The target is large ribosomal subunit protein uL10 from the Parcubacteria group: MAITKAKKGEILAKLDEGLKKAETIVFVNFHGLQVGEATAFRKKLRESGVSYYVAKKTLVKRALESLGIKGTQPSFEGELGLAWSGDPIASAKGVYEFAKLYKEKIALLGGVYQGLYMSKEEINDLAAIPSREILLGQFVGMLNESIAKVVRVVDMKAKQMA

The starting nanobody, numbered straight along its sequence, is: QVQLQESGGGLVQAGGSLRLSCAASGSITSTNLVGWYRQAPGKQREFVAISYRGLTSDAGSVKGRFTISRDNAKNTVYLQMNSLEPEDTAVYYCNVRIDRQNYWGQGTQVTVSA

Backbone model:
Amino acid sequence: MAITKAKKGEILAKLDEGLKKAETIVFVNFHGLQVGEATAFRKKLRESGVSYYVAKKTLVKRALESLGIKGTQPSFEGELGLAWSGDPIASAKGVYEFAKLYKEKIALLGGVYQGLYMSKEEINDLAAIPSREILLGQFVGMLNESIAKVVRVVDMKAKQMA
Amino acid sequence: QVQLQESGGGLVQAGGSLRLSCAASGSITSTNLVGWYRQAPGKQREFVAISYRGLTSDAGSVKGRFTISRDNAKNTVYLQMNSLEPEDTAVYYCNVRIDRQNYWGQGTQVTVSA
């Protein structure tokens, strides 16, 4: 996917505007995400007030260079997602909750918190505080989906055997 | 296993102040993420303030009215709450993250009357 020099400039300006105001930026690695899963991920982040954009590492590095971030930038490969928010936790928590849901398909690579680069472990610490009620609600929702999927599979097998 | 015990809640009139304390049974250091969360009846638990690696943040809903602090020598985390409003009424929970595990207290009730 090639983009023009003019389009790169537009993307950089948009990122600069958003990232300057962010208290926390999260670097997102993803692998094998289906179109429906990616759509759900973007929708949930948007509902939490979290901006999300996927770009190649060279463009991300350019956007970050102008921000004066202290510490060690993590290593980037290929394309990655940027999730950011003016809220100190929302971006990290939003990505983390989806990473738990879509095991091995979404991971936090690190981030920026108040102008300081954070390692993968550090940003995960910031992300990993589930509320008791949010966790319980997610569990109940996941259980209902799992039951429905099991019923569908059993029904399909019964029809095949018949 | 780390146990956390919150204290300092109570009834206060709007505009007043309270200071919450959270005593931990084990050692906490500046590299341990600590925080305060709250839950009002019928609402989801929400972030209030955190302290991590020498940096502090508070939620937009409290807009610098609340200040988290910590005394690592006493294994205690504090939340100073100023300019309290009825909307701040909730159970307040302390959280500490140690060795990738989150520990929660039982909570302390804060009630702000008009």

Every structure and every effect on binding described here comes from computation, not from experiment.

Our first variant puts L55->F + T56->Y into the nanobody's CDR2, and predicted binding is greatly reduced. In the parent, L55 rests against target Y113 and Q114, while the backbone of T56 hydrogen-bonds to that same glutamine. With the two aromatic rings, no reliable binding arrangement emerges. Crowding is plausible, but we cannot say which substitution is responsible.

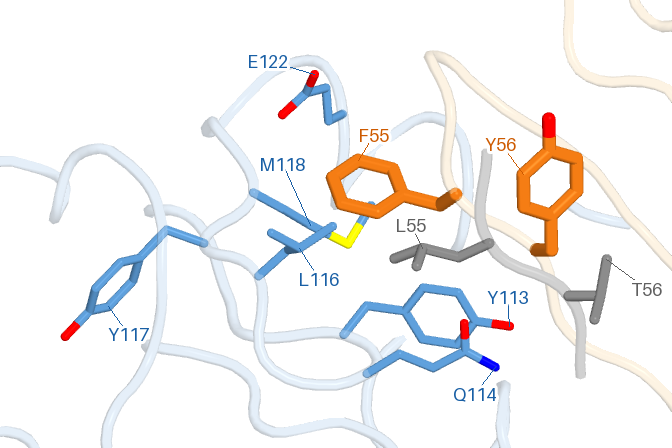
L55->F + T56->Y near target Y113, Q114 and L116, with old side chains in gray, new ones in orange and target residues in blue. In every panel, a dashed line is a polar contact in that particular model; a bond that most other predictions lack is treated as absent in the text.

R53->A + L55->I scores far below the parent. Binder R53 forms a salt bridge with target E122, which alanine cannot do, and isoleucine reshapes the side chain lying against target Y113 and Q114. The variant cannot be placed with confidence, and either change could be the cause.

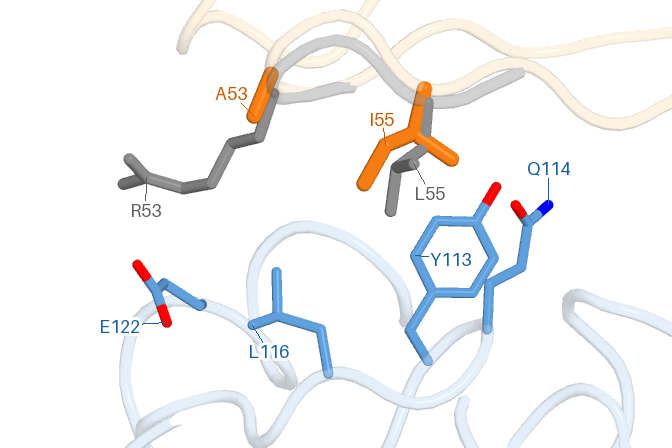
R53->A + L55->I laid onto the parent's pose, beside target Y113, Q114 and E122.

Next comes L33->I + N95->D, which is predicted to weaken binding. In CDR1, L33 touches target L126 and I129, whereas isoleucine, in a shifted pose, touches D125 and L126. Binder Y52 trades its hydrogen bond to target D125 for one to E122 and picks up Y113, while binder R53 stops packing against E122. Position 95 in CDR3 makes no lasting contact either way, so any effect it has is probably indirect.

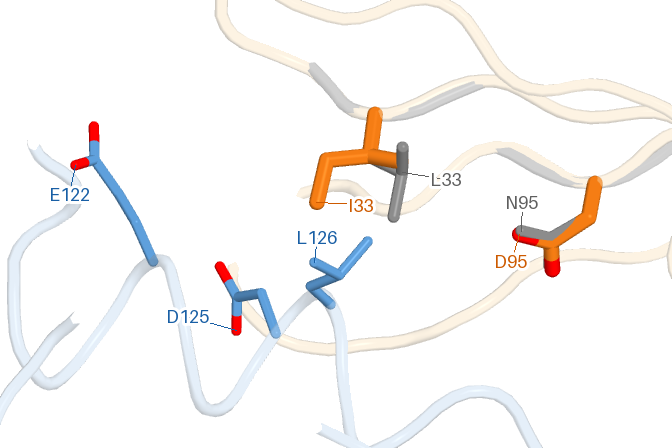
L33->I + N95->D with target E122, D125 and L126, the parent laid onto the new pose.

With S57->I alone, predicted binding falls sharply. This small CDR2 serine hydrogen-bonds to target E23, Y113 and Q114 and sits against P88. Isoleucine has no hydroxyl and needs more room, which probably explains why no convincing complex appears.

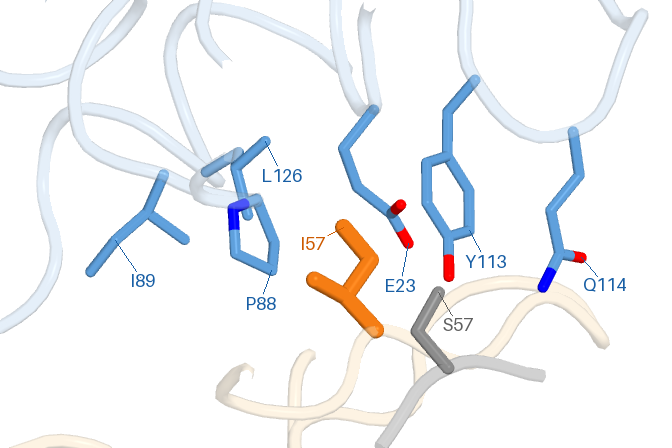
S57->I among target E23, P88, Y113 and Q114.

Now take Y52->L + Y103->T: predicted binding is greatly improved. In CDR2, Y52 lies along target E122 and D125, hydrogen-bonding to the backbone of the first and to the second. Leucine gives up those bonds and nestles against target M118, E122 and L126, and binder R53 now reaches target L116. A compact nonpolar group seems to suit this methionine and leucine patch. Binder position 103 has no steady contact before or after, though we cannot exclude a contribution. Both substitutions pass into the new parent.

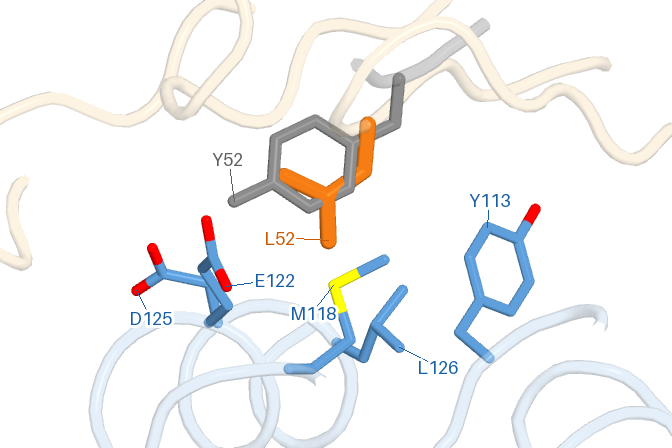
Y52->L beside target M118, E122, D125 and L126.

On that parent, T31->S + S57->D leaves predicted binding essentially unchanged. In CDR1, T31 only grazes target E122, whereas serine hydrogen-bonds to it. Aspartate at 57 still bonds to target Y113 and Q114 and meets P88, but brings a negative charge close to E23. The pose moves, and binder L33 loses target L126. Gains and losses may cancel, and we keep the parent.

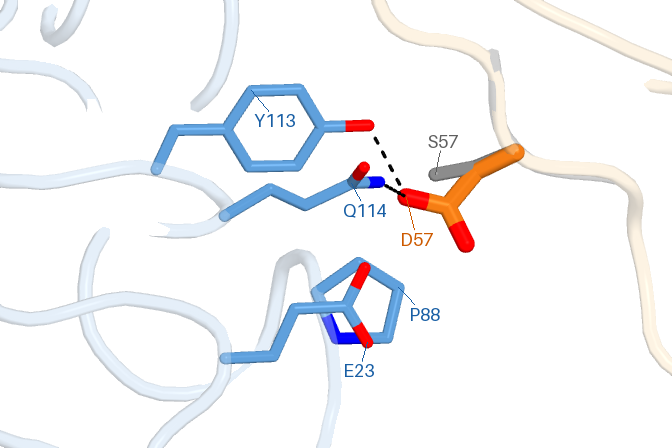
S57->D with target E23, P88, Y113 and Q114, the parent laid onto the new pose.

L33->Y + S57->A is predicted to impair binding severely. Tyrosine keeps the leucine's contacts with target D125 and I129 but loses L126. Alanine still touches target P88, yet the serine's hydrogen bonds to E23, Y113 and Q114 are gone. Binder L52 and the backbone of L55 make new contacts with target Y113, apparently too little to compensate.

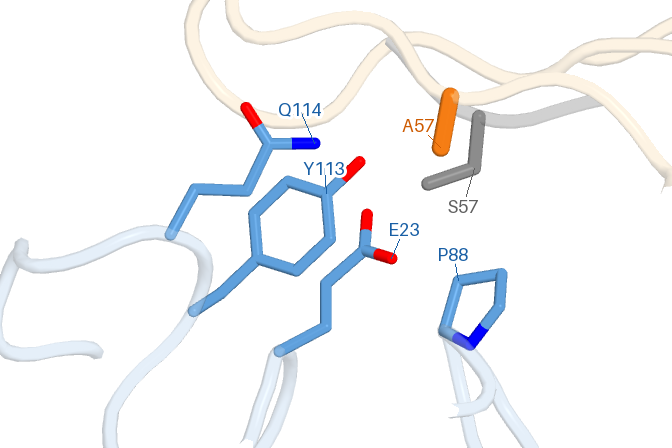
S57->A next to target E23, P88, Y113 and Q114.

The single substitution L33->D scores far below the parent. Leucine lies across target D125, L126 and I129. Aspartate would put a charge against nonpolar side chains and beside another acid, a likely reason that this variant has no well-defined pose.

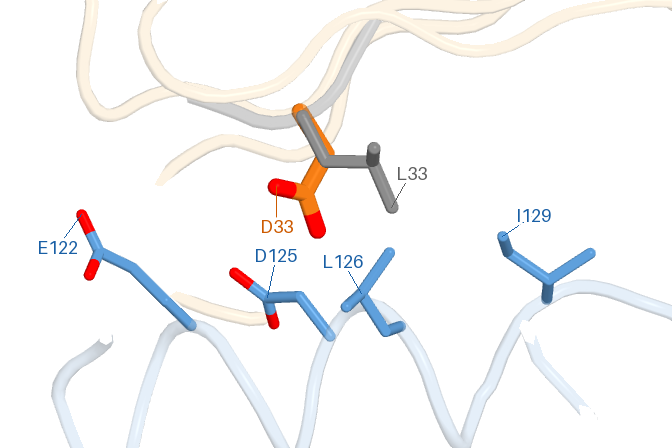
L33->D laid onto the parent's pose, facing target D125, L126 and I129.

For L33->F + L55->F, predicted binding is much reduced. One leucine covers target D125, L126 and I129, the other Y113, Q114 and L116. Phenylalanine keeps both positions hydrophobic, yet the placement becomes uncertain, suggesting that size and shape matter at one or both.

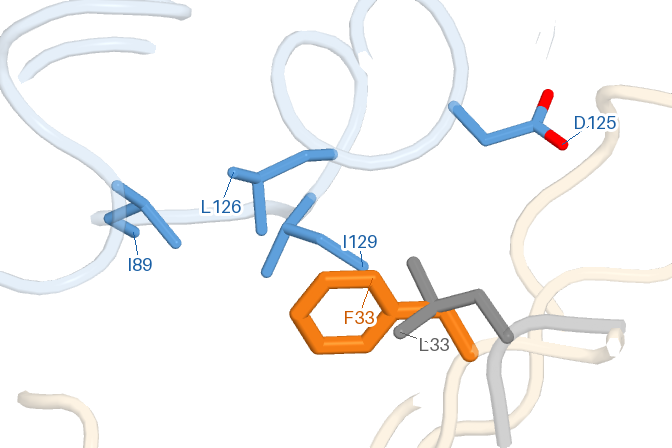
L33->F near target I89, D125, L126 and I129.

I50->A + L52->R is predicted to weaken binding greatly. In CDR2, I50 leans on target I129, and L52 on M118, E122 and L126. Alanine would shorten the first contact, while arginine would bring a long, charged group to a partly nonpolar patch. We have no trustworthy structure to tell these effects apart.

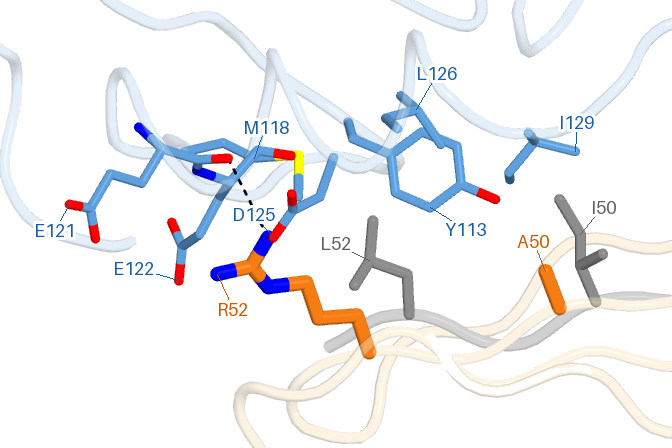
I50->A + L52->R with target M118, E122, L126 and I129.

What about R53->H? It scores below the parent. Like arginine, histidine lies against target L116, M118 and E122, but the salt bridge to E122 becomes a hydrogen bond and the pose shifts. Since the packing partners stay the same, the loss plausibly reflects a shorter, mostly uncharged side chain facing that glutamate.

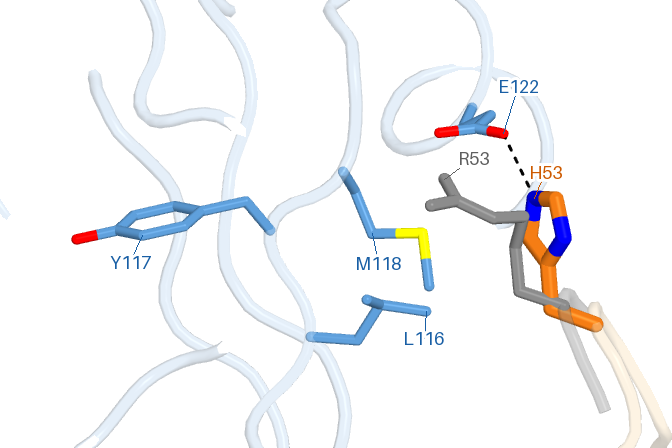
R53->H beside target L116, M118 and E122.

With L55->S, predicted binding drops steeply. The parent's leucine spans target Y113, Q114 and L116, and with serine the nanobody finds no dependable position. A small polar side chain presumably cannot cover that surface.

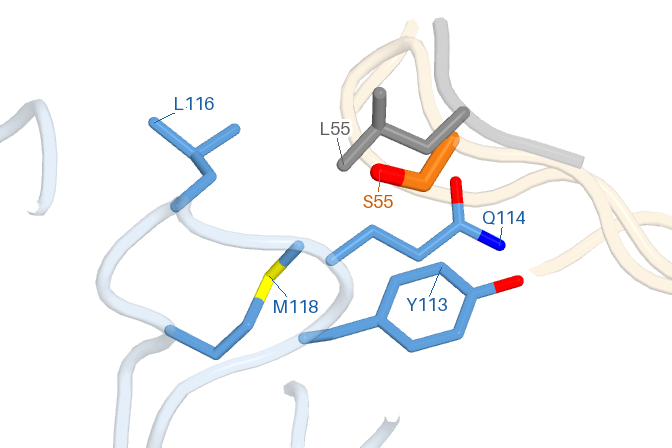
L55->S laid onto the parent's pose, near target Y113, Q114 and L116.

I50->E + T56->I scores far below the parent. Glutamate would set a charge where I50 meets target I129, which is likely to be costly. Binder T56 bonds to target Q114 through its backbone, something isoleucine could in principle retain. That casts suspicion on position 50, but the substitutions come together and the modelled complex is too uncertain to decide.

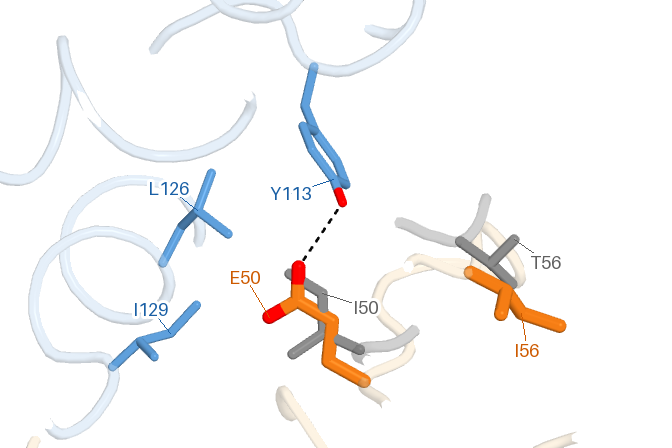
I50->E + T56->I with target Y113, L126 and I129.

R53->L is predicted to impair binding heavily. Leucine might replace some of the arginine's packing against target L116 and M118, but it offers E122 neither a charge nor a hydrogen bond, and no clear pose results. Together with the milder loss for histidine, this suggests that the glutamate needs a polar partner here, preferably a positive one.

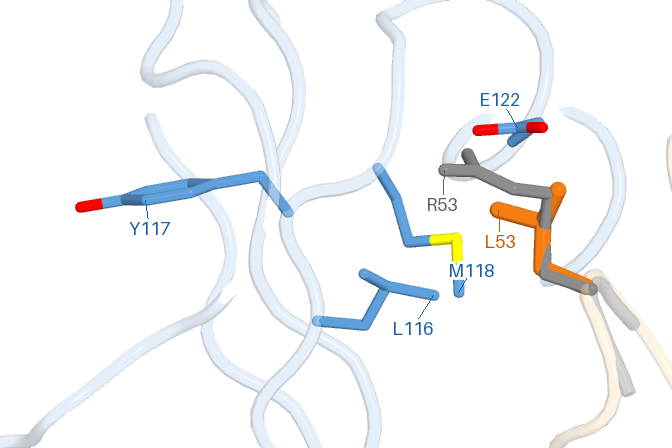
R53->L laid onto the parent's pose, beside target L116, M118 and E122.

Turning to S57->Y + R97->N, predicted binding is greatly reduced. Tyrosine would push a large ring into the serine's place among target E23, P88, Y113 and Q114. In CDR3, asparagine cannot keep the salt bridge from R97 to target D125. Either could account for the lack of a credible complex.

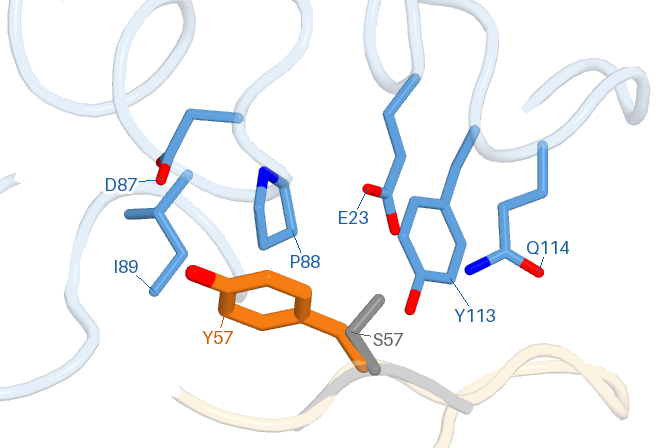
S57->Y laid onto the parent's pose, among target E23, P88, Y113 and Q114.

I50->T + L52->T lands far below the parent in predicted binding. Threonine is smaller and more polar than either residue it replaces, so it probably covers target I129, M118 and L126 less well. That remains an inference, because the variant's position on the target is unresolved.

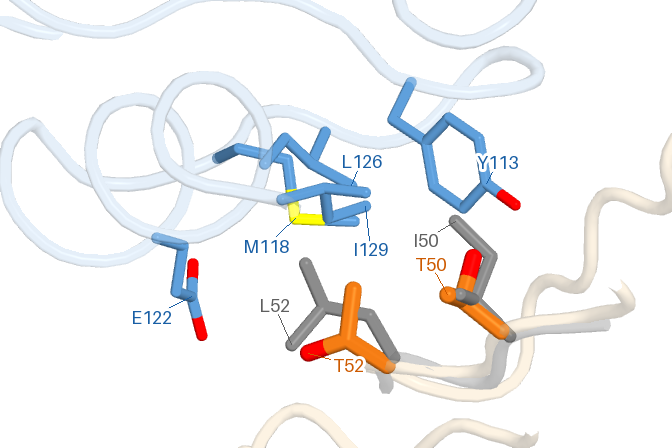
I50->T + L52->T laid onto the parent's pose, with target M118, E122, L126 and I129.

T56->W is predicted to strengthen binding. Tryptophan keeps the threonine's backbone hydrogen bond to target Q114, and its ring makes no new steady contact with the target, so the contacts do not explain the gain. This variant becomes the parent.

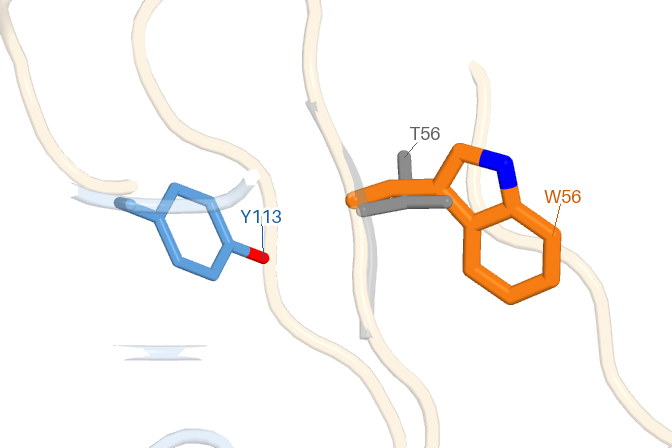
T56->W shown with target Y113.

From there, L55->Q scores far below the parent. Leucine touches target Y113, Q114 and L116, whereas glutamine, in a shifted pose, keeps only L116. Glutamine is close to leucine in size, so the position appears to need nonpolar character as well as reach.

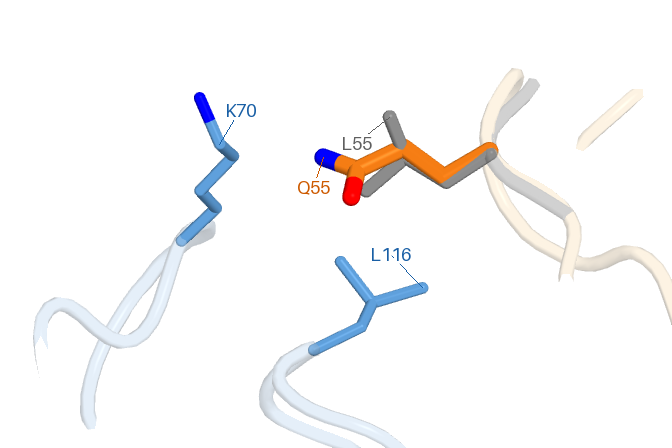
L55->Q with target K70 and L116, the parent laid onto the new pose.

The best design overall therefore carries Y52->L + T56->W + Y103->T. It has a confidently modelled interface, and its predicted binding is greatly improved over the start. Its sequence is: QVQLQESGGGLVQAGGSLRLSCAASGSITSTNLVGWYRQAPGKQREFVAISLRGLWSDAGSVKGRFTISRDNAKNTVYLQMNSLEPEDTAVYYCNVRIDRQNTWGQGTQVTVSA

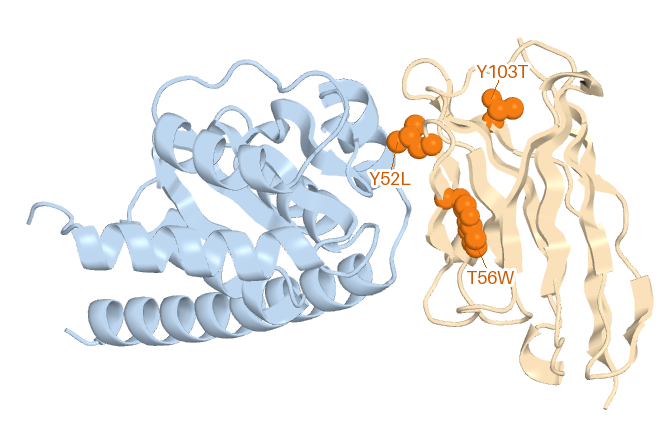
The whole final complex, with the target in pale blue, the nanobody in pale orange and the side chains that differ from the start as orange spheres.

So what does this target want from a binder? The predictions favor an interface carried largely by CDR2, with medium-sized aliphatic side chains at its center. Binder L52 meets target M118, E122 and L126, binder I50 meets I129, and binder L55 covers Y113, Q114 and L116. CDR1 adds L33 against target D125, L126 and I129, and the framework adds F47 against target I89 and I129.

Around that center, the favored design pairs opposite charges: binder R53 with target E122, binder R97 with target D125, and binder E46 with target R132, although only R53 is tested on its own. At binder position 57, the predictions favor a small hydrogen-bonding side chain facing target E23, Y113 and Q114. Serine fits, and aspartate is tolerated in the company of T31->S. Position 56 holds the target through its backbone, and tryptophan is preferred to threonine there for reasons we cannot see.

The predictions argue against a negative charge at binder position 33, polar replacements at 55, loss of the arginine at 53, and bulk at 57. On the weaker evidence of paired substitutions, they also discourage aromatic rings at 33 and 55, and small, polar or charged side chains at 50 and 52.